The starting design is a 112-residue nanobody (VHH) set against a helical face of (4S)-4-hydroxy-5-phosphonooxypentane-2,3-dione isomerase from Pseudomonadota. All structures and binding outcomes here are computed, and none comes from an assay.

Target sequence: MEVTLVEINVKPDCIDAFLRVFRENHLGAVQEPGNMRFDVLQDSKIPTRFFIYEAYADEAAVLAHKKTPHYLACVDALEALMSEPRKKTVFNGIFP

Starting design: EVQLVESGGGLVQAGGSLRLSCVASGIINSPKFQAWYRQPPGNERDWVATIIDDFAIYADSVKGRFTVSRDNAKNTLYLQMNSLEPEDTATYYCWDARNQIWGQGTLVTVSS

Predicted starting complex, target first:
């Protein structure tokens, strides 16, 4: 199981745009055969800070996700919304 | 089968305006998520703008100058380009996420 935690910080006036973009990515991602988790999380005190908690069955499932239309459209639009580059940490799922 | 056809490109002087159209033909599934891209001569394709339903997001290089819109009754996506600069010279492509299709492109040349 391949697990990724992605920290995304958005510009203050782009929160609504971010939610719209990630709603589409989330809806698509949770229907992918290899997807096990795709949580879009907002910091409870810092409304511009988000975390995406992702889990995929294996590396092939991660690669398949990155070829989907919902991922590609999301990545391109997201660049305009971020206040800083996104930060990824990759994990092995030990007790998911 | 769905096809996208861009039109409205051409030669324009710096400071000028053009409106690009992208007409969808055939059976189209929910055209909620569409975008404009451009490919400058000899360069890679760059993202320009995205529209999700009625919400538009722009690349920094075009924000304030370009406006994307959609007429659902005509299955047409528009890109209004104002205050054009020579750096805007490119082949412009429309793209539809849900159908995973590109148009054939329309050339915009901005002369100084």
């Amino acid at each position: 199981m391949e697990v990724t935690l992605v920290e995304i910080n958005v510009k203050p006036d782009c929160i609504d745009a971010f939610l719209r973009v990630f709603r589409e990515n989330h809806l698509g991602a949770v229907q992918e055969p290899g997807n096990m988790r795709f949580d879009v999380l907002q910091d409870s005190k810092i409304p511009t800070r988000f975390f995406i908690y992702e889990a995929y069955a294996d590396e092939a499932a991660v690669l398949a996700h990155k070829k989907t239309p919902h991922y590609l459209a999301c990545v391109d639009a997201l660049e305009a919304l971020m206040s800083e580059p996104r930060k990824k940490t990759v994990f092995n799922g030990i007790f998911p | 089968e769905v096809q996208l056809v861009e039109s409205g490109g051409g030669l324009v002087q710096a400071g000028g305006s053009l409106r690009l159209s992208c007409v969808a033909s055939g059976i189209i599934n929910s055209p909620k998520f569409q975008a404009w891209y451009r490919q400058p001569p000899g360069n890679e394709r760059d993202w320009v703008a995205t529209i999700i339903d009625d919400f538009a997001i722009y690349a920094d290089s075009v924000k304030g100058r370009f406006t994307v819109s959609r007429d659902n009754a005509k299955n047409t996506l528009y890109l209004q380009m104002n205050s054009l600069e020579p750096e805007d010279t490119a082949t412009y492509y429309c793209w539809d996420a849900r159908n995973q299709i590109w148009g054939q492109g329309t050339l915009v040349t901005v002369s100084s």

Numbering runs sequentially along each chain and follows no antibody scheme. The binder's CDR2 lays I52 against target V21, F55 against A17 and R20, and I57 against A17 and L81. F33 in CDR1 meets target E24 and A73. In CDR3, W95 rests on target A73, Q100 touches P69, and R98 forms a salt bridge with E24. From the framework, Y37 hydrogen-bonds to target D76, W47 covers D76, A77 and A80, and K63 lies near the like-charged K11.

Each candidate is made from, and compared with, the best design so far, called the parent sequence.

## Candidate 1: position 97

The predicted effect of A97->L on binding is strongly positive. This CDR3 alanine only grazes target P69 and A73, whereas leucine settles against both and also reaches E24 and H70. The longer nonpolar side chain likely fills space that a methyl group leaves open. L97 enters the parent sequence.

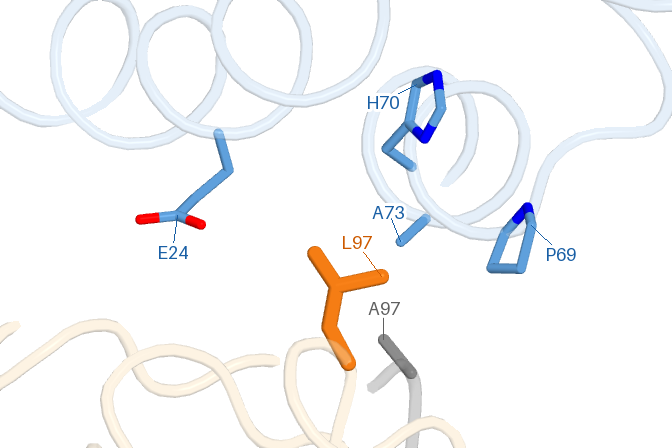
A97->L, with the old side chain in gray, the new one in orange, and target E24, P69, H70 and A73 in blue. These views use one predicted model apiece and draw its polar contacts as dashes; the discussion ignores those that don't recur across predictions.

## Candidate 2: position 100

With Q100->M, the binder's predicted affinity falls. Glutamine and methionine both lie against target P69, so the more hydrophobic CDR3 residue finds no new partner. The contacts do not explain the decline, and Q100 stays.

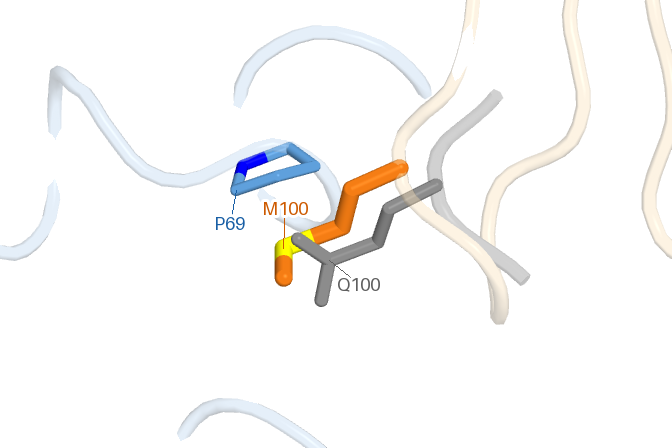
Q100->M beside target P69.

## Candidate 3: position 33

F33->W probably improves binding, according to the prediction. Tryptophan keeps this CDR1 position's contacts with target E24 and A73 and adds V21 and A77. Its broader ring appears to suit the small nonpolar side chains here, spanning both target helices. W33 is carried forward.

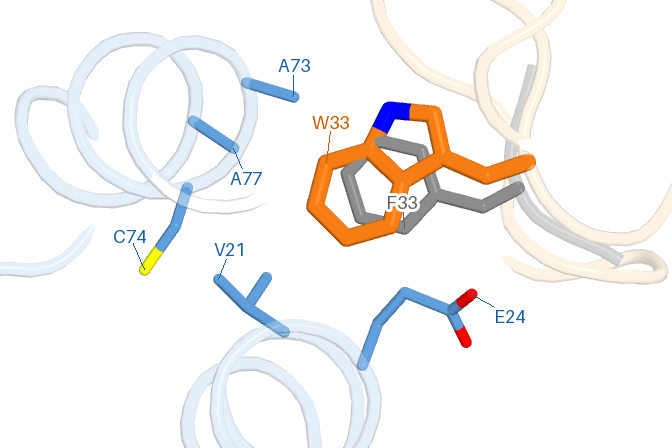
F33->W with target V21, E24, A73, C74 and A77.

## Candidate 4: position 58

Computed for Y58->D: essentially unaltered binding. Either side chain at this CDR2 position only brushes target A80, which may be why exchanging an aromatic ring for a charge matters so little. The parent sequence keeps Y58.

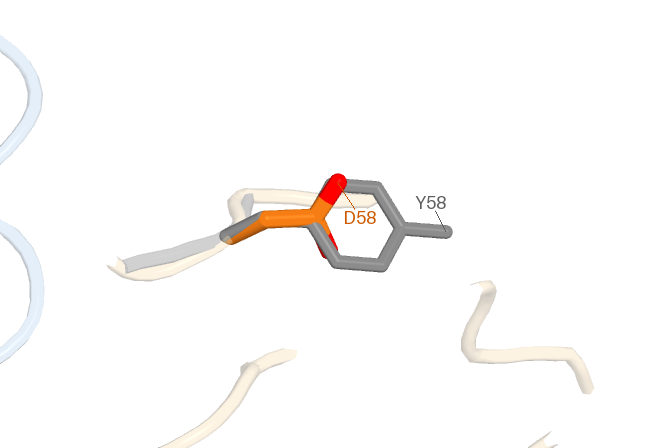
Y58->D, with no target residue near enough to be drawn.

## Candidate 5: positions 52 and 55

The modelled effect of I52->V + F55->V on binding is positive. In CDR2, V52 keeps isoleucine's contact with target R20 but gives up V21, while V55 meets A17 and R20 as phenylalanine does. Between them, binder D53 comes against target R20 and forms a salt bridge with R23, and binder D54 forms one with R20. In CDR3, L97 loses target E24 and Q100 eases off P69.

Smaller side chains may let the acidic loop approach the arginines, though neither change can be credited alone. Both join the parent sequence.

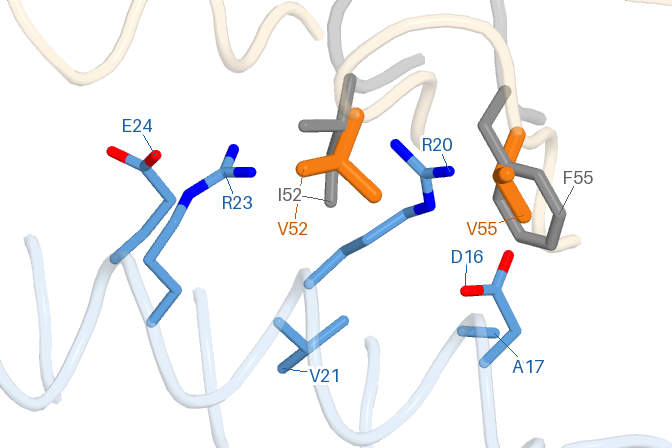
I52->V + F55->V with target D16, A17, R20, V21, R23 and E24.

## Candidate 6: position 50

When the binder takes T50->I, its predicted affinity falls sharply. The CDR2 threonine hardly reaches target A77. Isoleucine makes fuller contact, but binder L97 loses target A73 and binder R98 moves away from R23. The added bulk may shift how the binder sits, costing more than the new contact is worth. T50 is retained.

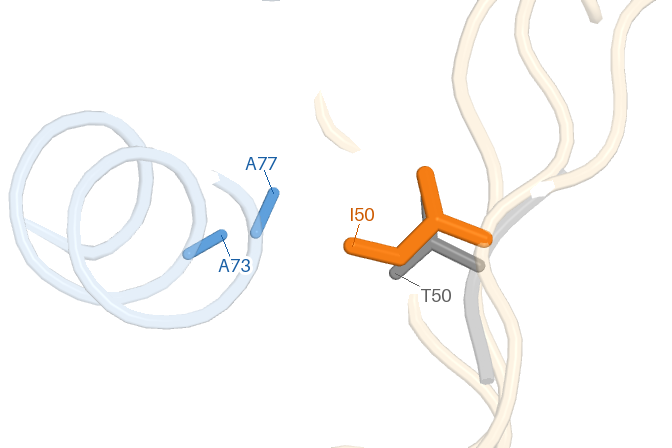
T50->I near target A73 and A77.

## Candidate 7: position 98

The prediction is that R98->I probably impairs binding. The CDR3 arginine forms a salt bridge with target E24, although it also sits near the positive R23. Isoleucine removes both interactions and only skims E24, while binder Q100 returns to target P69. The bridge seems to outweigh the nearby repulsion, and R98 stays.

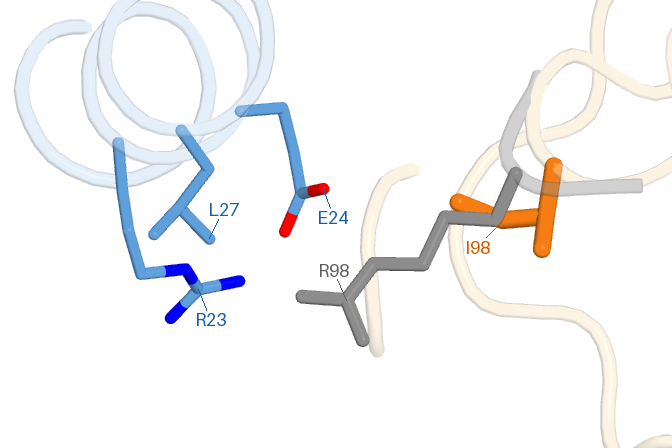
R98->I with target R23, E24 and L27.

## Candidate 8: positions 32 and 98

Computed for K32->E + R98->K: weaker binding. In CDR1, a lysine at the fringe of target R23 and E24 becomes an acid close to the acidic E24. In CDR3, K98 keeps the positive charge but holds no lasting target contact, so the E24 bridge disappears. Binder L97 also loses target A73, while Q100 regains P69. Either change could be responsible, and neither is kept.

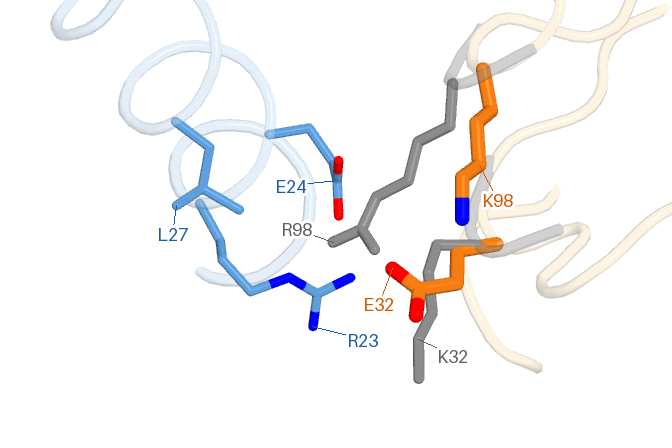
K32->E + R98->K with target R23, E24 and L27.

## Candidate 9: position 52

The predicted effect of V52->D on binding is strongly negative. The CDR2 valine lies against target R20, but with aspartate the binder has no reliable placement. An acid might seem a natural partner for arginine, yet this site, near target V21, may be too sheltered for a charge. V52 remains.

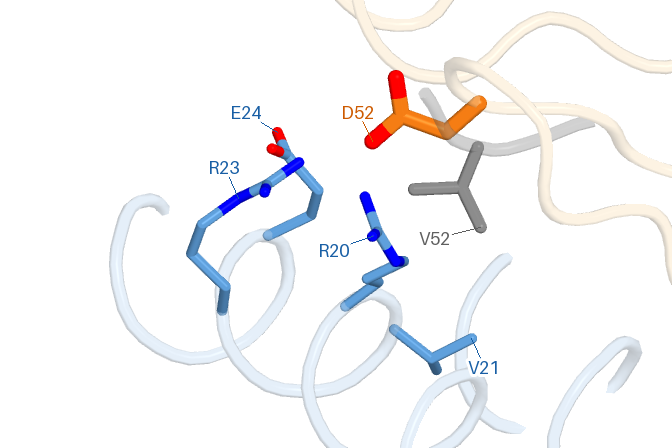
V52->D laid onto the parent sequence's pose, with target R20, V21, R23 and E24.

## Candidate 10: positions 32 and 100

With K32->R + Q100->L, the binder's computed affinity falls. R32 turns a marginal CDR1 contact into a salt bridge with target E24, and L100 in CDR3 sits more firmly on P69 than glutamine does. However, binder D53 loses its bridge to target R23. That loss may outweigh the local gains, though it cannot be assigned to either change. The parent sequence stands.

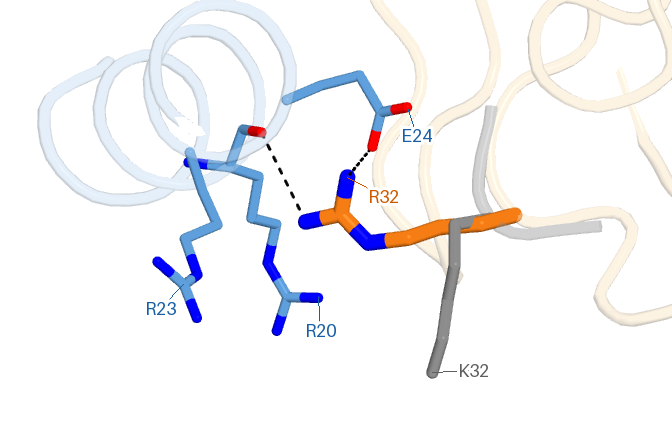
K32->R with target R20, R23 and E24.

## Candidate 11: position 55

V55->E is predicted to impair binding severely. Valine gives CDR2 a nonpolar contact with target A17 and R20, and with glutamate no dependable pose emerges. A carboxylate is probably a poor cover for alanine, and it could also be repelled by nearby target D16. V55 is kept.

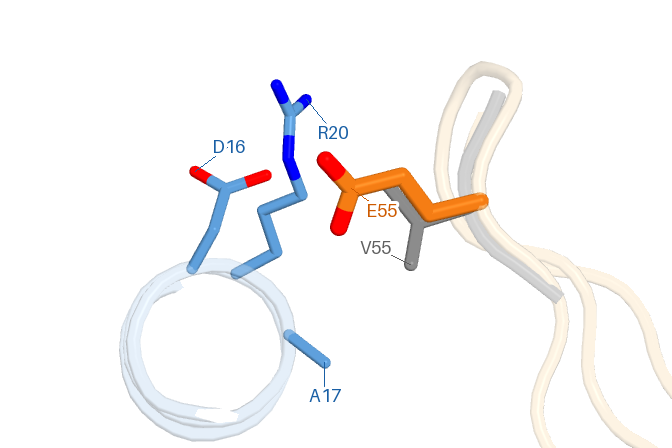
V55->E laid onto the parent sequence's pose, with target D16, A17 and R20.

## Candidate 12: position 52

Computed for V52->W: much weaker binding. Valine's contact with target R20 gives way to a complex too uncertain to interpret. Tryptophan is largely nonpolar, so size is the likelier problem. Together with the aspartate result, this suggests that the CDR2 site needs a residue that is both compact and uncharged. The change is dropped.

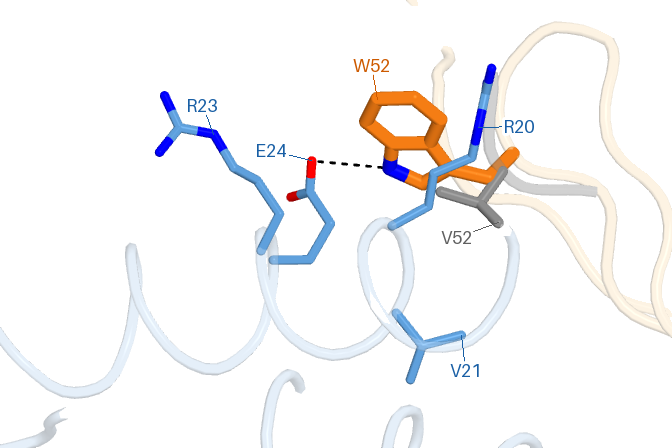
V52->W with target R20, V21, R23 and E24.

## Candidate 13: position 57

The modelled effect of I57->E on binding is strongly negative. This CDR2 isoleucine spans target A17 and L81, whereas the glutamate variant cannot be placed with confidence. Neither target side chain can compensate a charge, so covering them with an acid is probably costly. I57 stays.

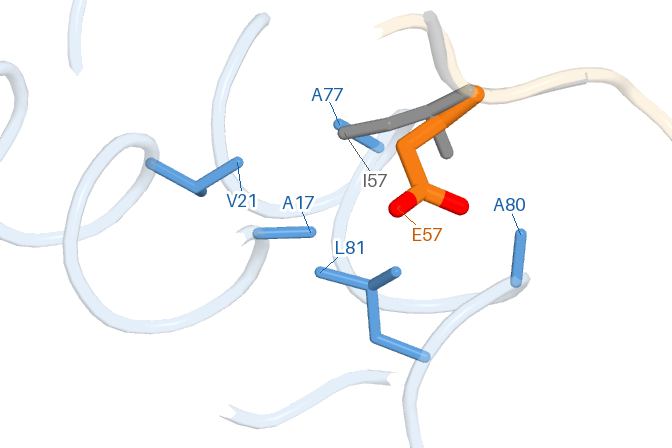
I57->E laid onto the parent sequence's pose, with target A17, V21, A77, A80 and L81.

## Candidate 14: position 32

Modified by K32->Y, the binder has lower predicted affinity. Lysine's faint contact with target R23 and E24 is replaced by nothing persistent. Binder I57 gains target A77 and Q100 gains P69, but W33 loses A77, and D53 loses both its packing and its salt bridge with R20. The cost of this CDR1 change therefore seems indirect, and K32 is retained.

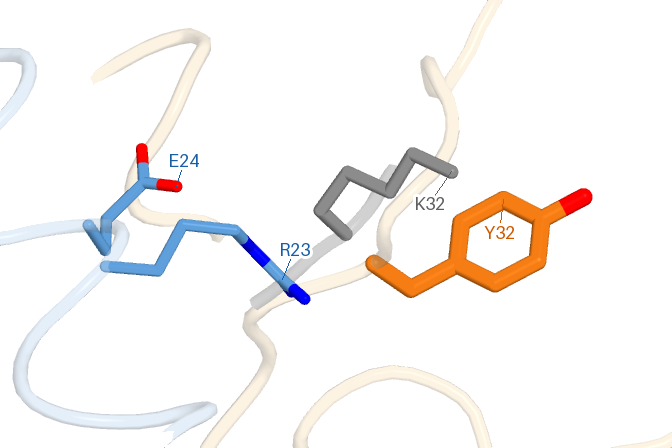
K32->Y near target R23 and E24.

## Candidate 15: positions 53 and 97

D53->H + L97->R probably impairs binding severely, with the prediction yielding no trustworthy pose. In the parent sequence, D53 in CDR2 pairs with target R20 and R23, and L97 in CDR3 covers P69, H70 and A73. The candidate removes the acid from the first site and brings a charge to the largely nonpolar second. Either could be damaging, and neither is adopted.

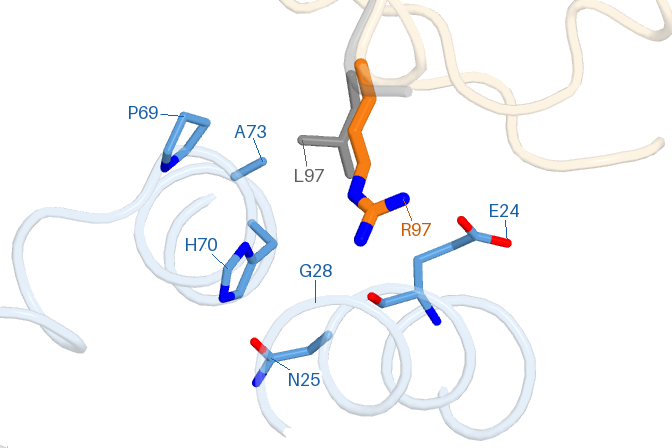
L97->R laid onto the parent sequence's pose, with target E24, N25, G28, P69, H70 and A73.

## Candidate 16: position 53

Computed for D53->S: much weaker binding. Serine makes only glancing contact with target R20 and cannot replace aspartate's salt bridges to R20 and R23. In CDR3, L97 also loses target A73 and R98 draws away from R23. This single change suggests that a small polar group is not enough here and that the charge matters. D53 remains.

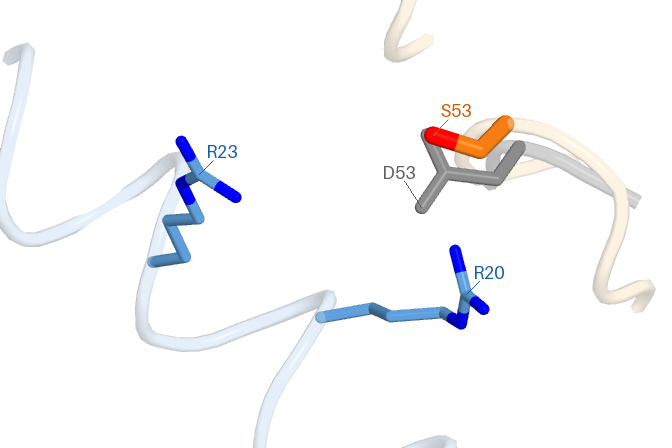
D53->S with target R20 and R23.

## Candidate 17: position 53

The predicted effect of D53->W on binding is strongly negative. Tryptophan still lies against target R20, but the bridges to R20 and R23 are gone. Since small and large neutral replacements both fare badly, the missing carboxylate is the simplest explanation. The parent sequence keeps D53.

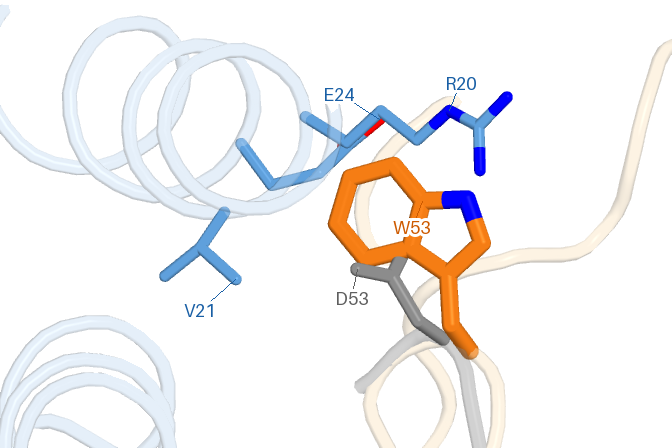
D53->W, with the old binder laid onto the new pose and target R20, V21 and E24 drawn.

## Candidate 18: position 55

With V55->I, the binder's predicted affinity holds about steady. Isoleucine preserves the CDR2 contacts with target A17 and R20 and extends to D16, while binder Q100 regains P69. The position appears to tolerate a slightly larger aliphatic residue without profiting from it, so V55 stays.

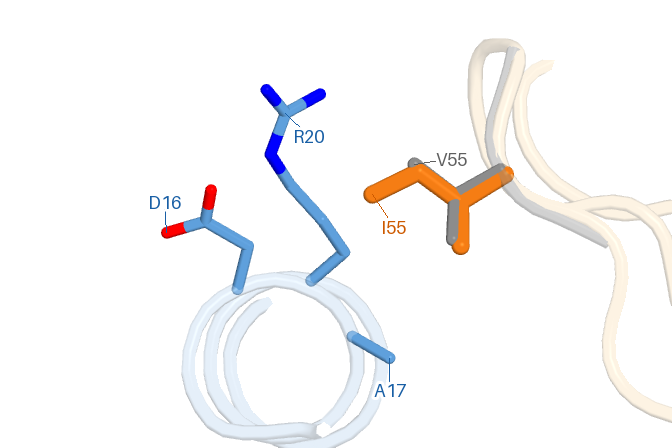
V55->I with target D16, A17 and R20.

## Candidate 19: positions 57 and 100

I57->V + Q100->A is expected to impair binding. The shorter V57 in CDR2 keeps target L81 but no longer reaches A17, while A100 in CDR3 is as marginal to P69 as glutamine. Binder D53 also packs less closely with target R20, and R98 moves away from R23. Reduced nonpolar coverage is a plausible cause, but the changes are not tested separately. Neither is carried forward.

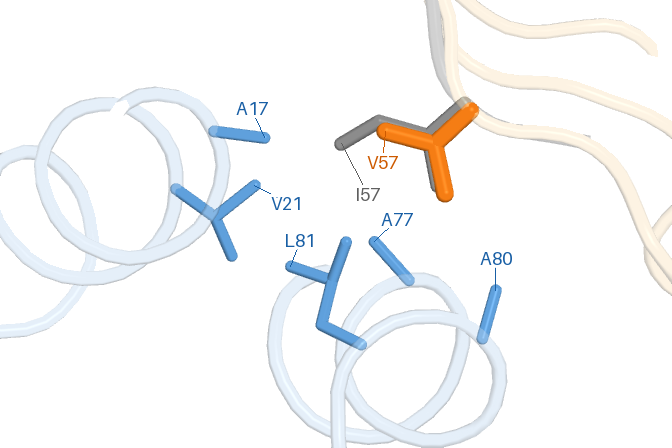
I57->V with target A17, V21, A77, A80 and L81.

## The final design and the target's preferences

The best design is candidate 5, which differs from the start by F33->W + I52->V + F55->V + A97->L. It is predicted to bind far better than the starting design, with a confidently modelled interface.

Final design: EVQLVESGGGLVQAGGSLRLSCVASGIINSPKWQAWYRQPPGNERDWVATIVDDVAIYADSVKGRFTVSRDNAKNTLYLQMNSLEPEDTATYYCWDLRNQIWGQGTLVTVSS

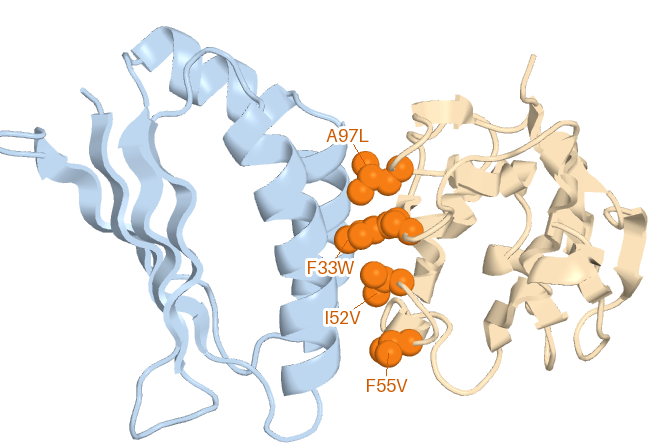
The final complex, with the target in pale blue, the binder in pale orange, and side chains that differ from the start as orange spheres.

The predictions favor broad nonpolar coverage of the target's helices. Binder W33 supplies a large ring across target V21, E24, A73, C74 and A77, L97 covers P69, H70 and A73, and I57 spans A17 and L81. Binder Y37 and W47 keep their contacts around target D76, A77 and A80, and W95 now rests on P69, though none of these binder positions is varied.

They also favor matched charges beside that surface. Target R20 and R23 call for aspartate at binder position 53, supported by D54, which pairs with R20 but is not itself tested. Compact aliphatic residues suit the flanks, with valine at 52 and valine or isoleucine at 55. Target E24 is best served by arginine at binder position 98.

The predictions argue against acids at binder positions 52, 55 and 57, tryptophan at 52, isoleucine at 50, and any loss of the charge at 53. No candidate altering K32 or Q100 improves on its parent sequence, while position 58 tolerates an acid. On this target, an added contact is best judged by whether the salt bridges and packing around it survive.